# A helical minibinder against a Chitinophagaceae acylphosphatase

The target was an acylphosphatase from Chitinophagaceae, possibly a single domain of the full protein.

Target sequence: MTTTHLLISGKVQGVFYRISAKKMADQLGVKGWIRNTPDGNVEALLQGDQDIINRFIAWCKKGPDGAQVSSVQVATKDNTALLTAASFEIVS

The starting design was a minibinder of 68 residues: SREEEEERVLQEAMRLSKEARENPRLLKEALRRIARLIREVIREGFSKILYEDIKEAYDYLKEMYEAQ

The site centred on the target loop from Q13 to F16 and the following helix, bearing R18, I19, S20 and K23. Target N36, D65, G66 and I90 completed it. The binder met this surface with helices 1 and 3.

All structures and effects on binding described here were computed, and none was measured. Each variant was made from, and compared with, the best design up to that point, called the working design.

## The target loop and its adjoining helix

Y60E was predicted to be harmless, with no real gain, and was not kept. The tyrosine on helix 3 had only grazed target K11 and G14. Glutamate formed a salt bridge with the lysine and packed against the glycine, while binder R21 gained a hydrogen bond to that glycine's backbone, yet these contacts brought no evident benefit.

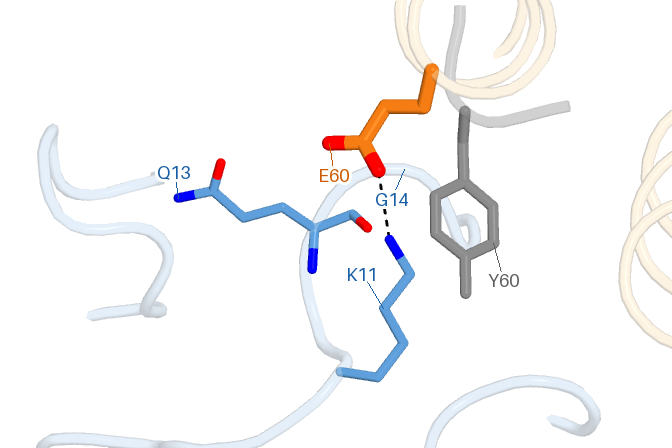
Y60E is shown near target K11, Q13 and G14, with the old side chain gray, the new one orange and target residues blue. Only one of the repeated predictions is pictured each time, with dashes for its possible hydrogen bonds; only those that persist from model to model count as bonds in the text.

L10R+I49M+D53P was predicted to destabilize the complex severely. Binder L10 and D53 had both packed against target F16 and I19, with the aspartate also pairing with target R18, and binder I49 had rested on target I90. The variant could not be placed reliably. A proline within helix 3 and a charge at a hydrophobic contact were both plausible causes.

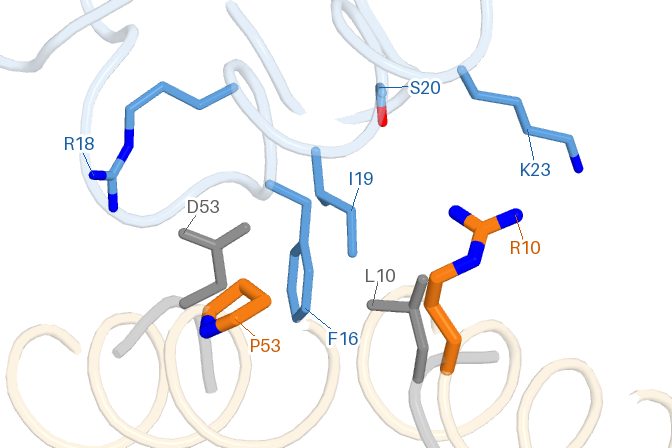
D53P and L10R are shown with target F16, R18, I19, S20 and K23.

S17L, on helix 1, was predicted to be very harmful. Serine had scarcely reached target F16, whereas leucine packed against both V15 and F16 of the target. The added packing did not explain the result.

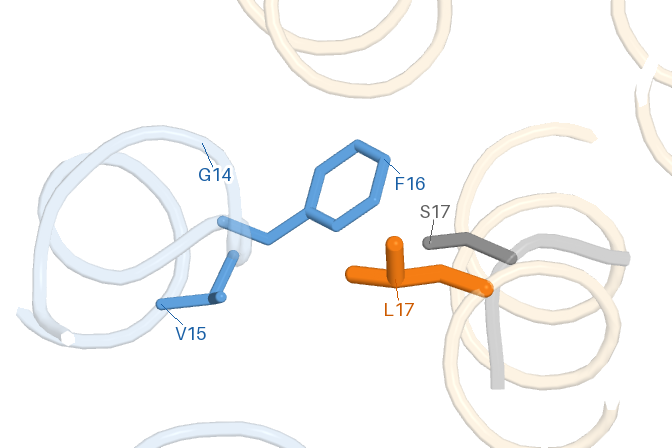
S17L is shown beside target G14, V15 and F16.

For L10N+Q11Y, the prediction was strong destabilization. No dependable binding arrangement emerged. Binder Q11 had only brushed target K23, so the likelier cause was putting a polar amide where leucine had covered target F16 and I19.

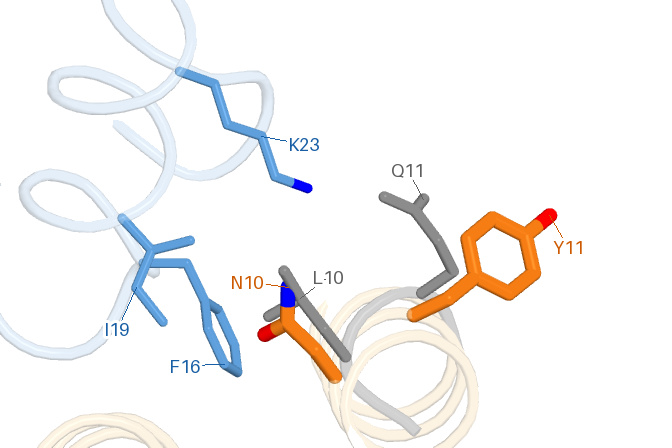
L10N+Q11Y is shown with target F16, I19 and K23.

## The strand at target I90 and the surroundings of F16

I49D was predicted to stabilize the complex greatly, and this variant became the working design. Aspartate kept the contact between helix 3 and target I90. Packing appeared elsewhere, with binder S17, L50 and D53 settling against target F16, I19 and R18, respectively. The smaller, charged side chain may have let the helices seat more closely.

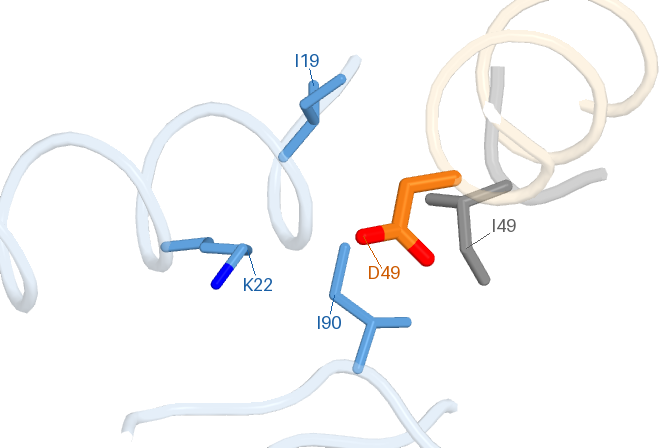
I49D is shown with target I19, K22 and I90.

A13L was predicted to be highly harmful. Both side chains packed against target F16 from helix 1, but with leucine, binder S17 and D53 lost their packing on target F16 and R18. New contacts from binder Y60 to target Q13 and G14 did not compensate. The extra bulk probably shifted the binder on the site.

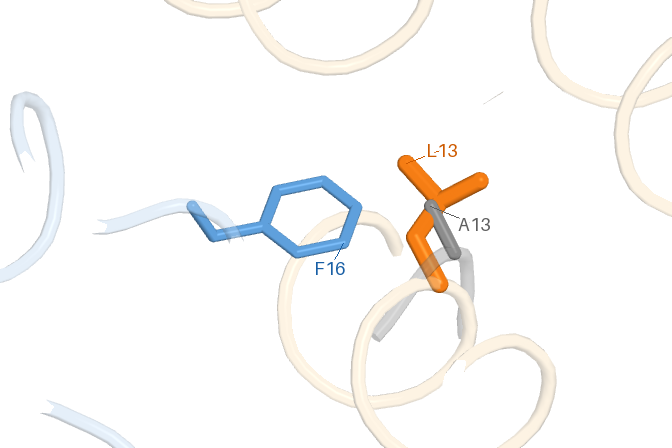
A13L is shown next to target F16.

S17G+R21L was predicted to destabilize the complex markedly. Glycine gave up the serine's packing on target F16 and may also have loosened helix 1. Binder R21 had lightly touched target G14, V15, D65 and G66, while leucine only skimmed V15 and G66. The two effects could not be separated.

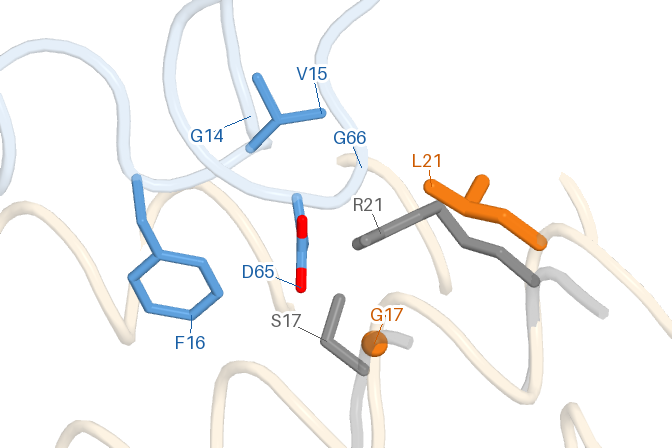
R21L and S17G are shown with target G14, V15, F16, D65 and G66.

L10Y+R21A+I54F was predicted to be harmful. Tyrosine kept target I19, reached target K23 and hydrogen-bonded to target S20, but left target F16, against which the new binder F54 now packed. Alanine at 21 made no lasting contact, and binder L50 came away from target I19. The new contacts apparently fell short of the losses, though no single substitution could be blamed.

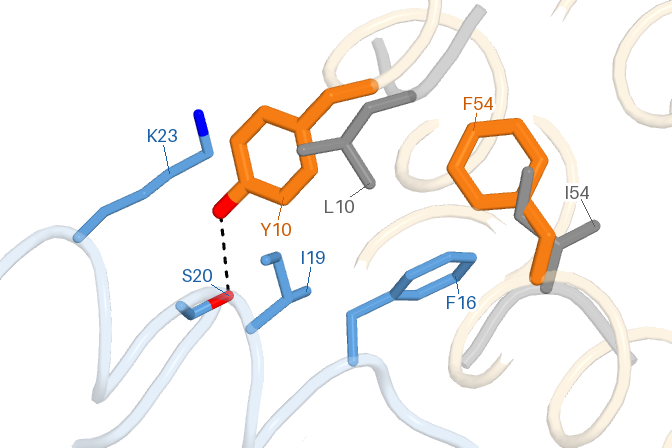
L10Y and I54F are shown with target F16, I19, S20 and K23.

## Along binder helix 3

L50Q was predicted to be harmless, and the working design stayed as it was. Leucine had packed on target I19, which glutamine hardly reached, while binder Y60 gained packing on target Q13 and G14. Either the leucine contact mattered little or the changes offset each other.

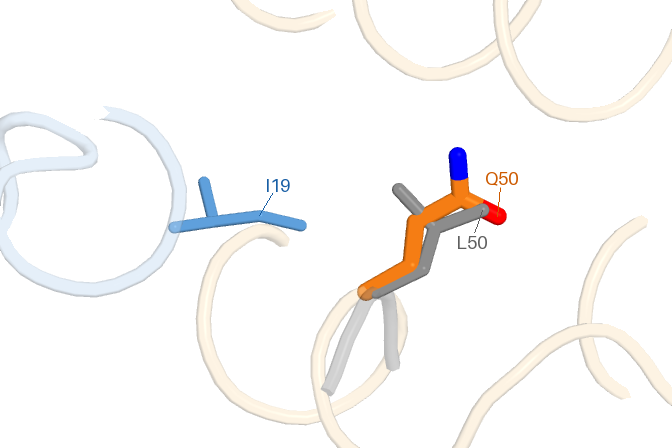
L50Q is shown beside target I19.

D49E was predicted to destabilize the complex. Glutamate still lay against target I90, but its extra methylene brought the carboxylate close to target E89. Repulsion between the two acids was a reasonable explanation.

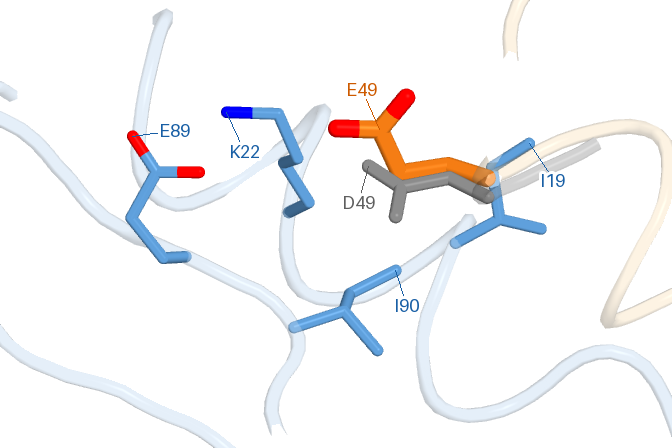
D49E is shown with target I19, K22, E89 and I90.

With A57H, the predicted effect was severely harmful. Alanine had packed directly against target F16, and the variant had no trustworthy modelled position on the target. There was probably too little room for an imidazole ring.

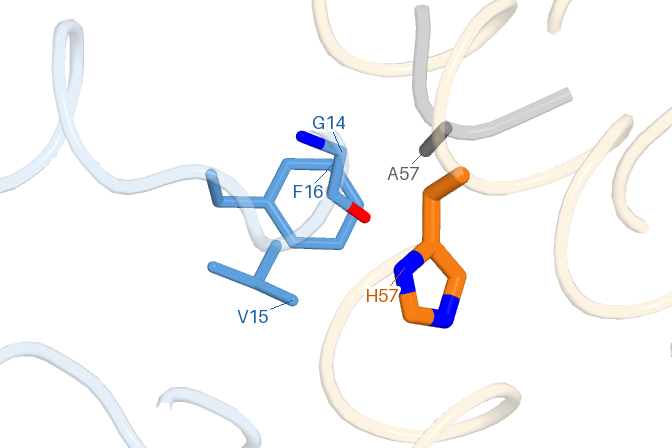
A57H is shown with target G14, V15 and F16.

## The loops at target G14 and D65, and the helix at R18

K18R, on helix 1, was predicted to be neutral and was not carried forward. Lysine had packed against target D65 and formed a salt bridge with it, whereas arginine made only glancing contact. This particular bridge therefore seemed dispensable.

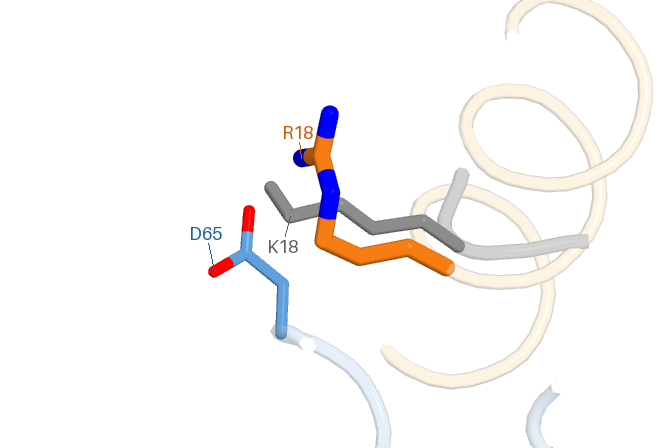
K18R is shown next to target D65.

S17H+D53Q was predicted to be helpful, and both substitutions joined I49D in the working design. Histidine extended the serine's packing on target F16 to V15 and hydrogen-bonded to the backbone of target G14. Leucine could not have made that bond, which might explain their different fates, although histidine was never tested alone. Glutamine lost the salt bridge to target R18 and the packing on F16, but still lay against target R18 and I19 and bonded to the latter's backbone. Elsewhere, binder R21 paired with target D65, binder E22 came near that same acid, and binder L50 and E56 lost some contacts.

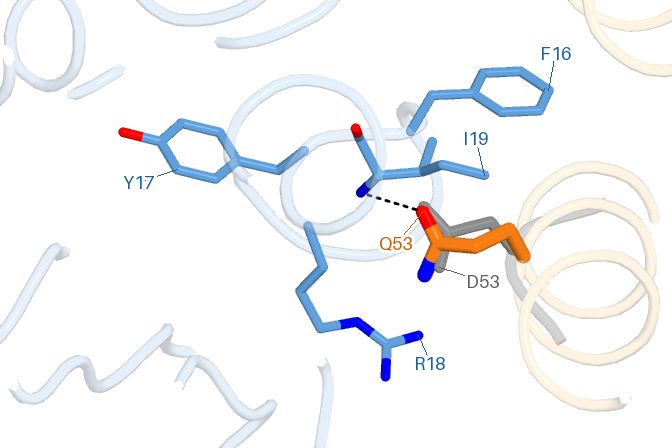
D53Q is shown with target F16, Y17, R18 and I19.

A13I+R21N was predicted to be strongly destabilizing. Isoleucine still packed on target F16, but asparagine only grazed target K11, and the salt bridges from binder positions 18 and 21 to target D65 both disappeared. Binder E56 and Y60 gained contacts with target G14 and K11, respectively. Crowding at 13, as suspected for A13L, and lost charge pairing could each have contributed.

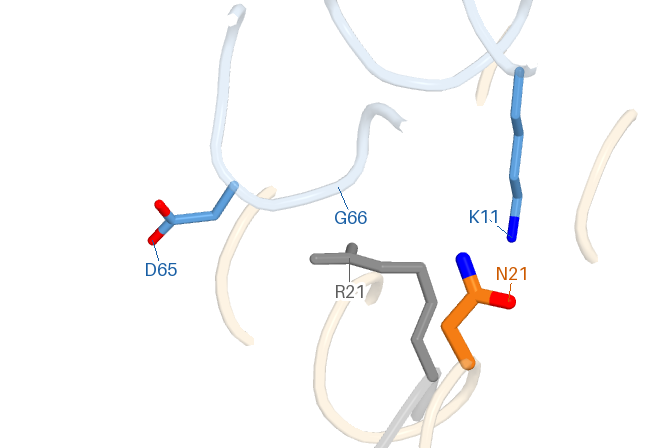
R21N is shown with target K11, D65 and G66.

D49I+Q53L+Y60F was predicted to stabilize the complex and became the working design. The restored isoleucine packed on target I90, as aspartate had. Leucine gave up the glutamine's backbone hydrogen bond and its contact with target R18, but stayed against target I19. Phenylalanine covered target G14 and V15 like the tyrosine before it. Binder R21 gained packing on target G66, while binder A13 lost its packing on target F16. Since aspartate had earlier been much preferred at 49, either the other substitutions outweighed its loss or isoleucine suited the more hydrophobic setting beside binder L53.

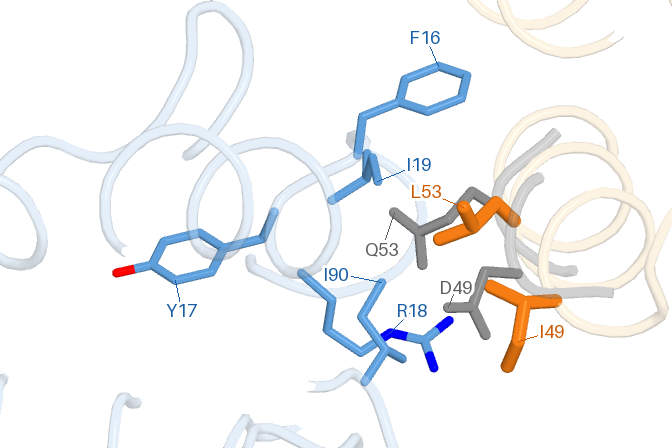
Q53L and D49I are shown with target F16, Y17, R18, I19 and I90.

M14N+R21Y+E56D was predicted to be very harmful. Asparagine still touched target F16, though it offered less nonpolar surface than methionine. Tyrosine kept target G66 but lost the salt bridge to target D65. Aspartate preserved the glutamate's bonds to target R18 and N36, and binder L53 gained packing on that arginine. Suspicion thus fell mainly on the helix 1 substitutions, without isolating either.

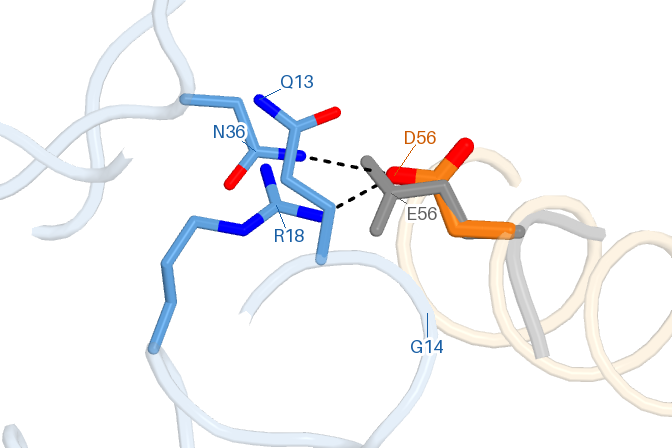
E56D is shown with target Q13, G14, R18 and N36.

## The interface as a whole

The best design differed from the start by S17H+D53L+Y60F. It was predicted to form a much more stable complex, and its interface was modelled with confidence.

Final sequence: SREEEEERVLQEAMRLHKEARENPRLLKEALRRIARLIREVIREGFSKILYELIKEAYDFLKEMYEAQ

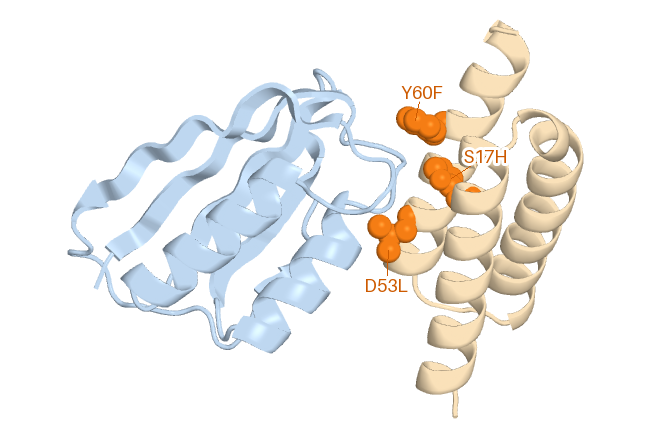
The whole final complex is shown with the target pale blue, the binder pale orange and side chains that differ from the start as orange spheres.

The predictions favored a hydrophobic centre, with binder L10, M14 and A57 around target F16, and binder L10 and L53 on target I19. Along the target loop, they favored a design with histidine at binder 17, supplying both packing and a backbone hydrogen bond, and phenylalanine at 60. Binder position 49, against target I90, took aspartate or isoleucine depending on the accompanying substitutions.

Around this centre, the favored design matched charges: binder E7 with target K23, binder K18 and R21 with target D65, and binder E56 with target R18, alongside a hydrogen bond to target N36. Binder positions 18, 50 and 60 tolerated some change. Every variant that replaced binder R21 fared worse, although each carried other substitutions.

In the binder, the predictions disfavored bulk at 13 and 57, leucine at 17, and glutamate at 49 near target E89. Less certainly, because they came only in combinations, they also argued against replacing L10 or putting proline into helix 3.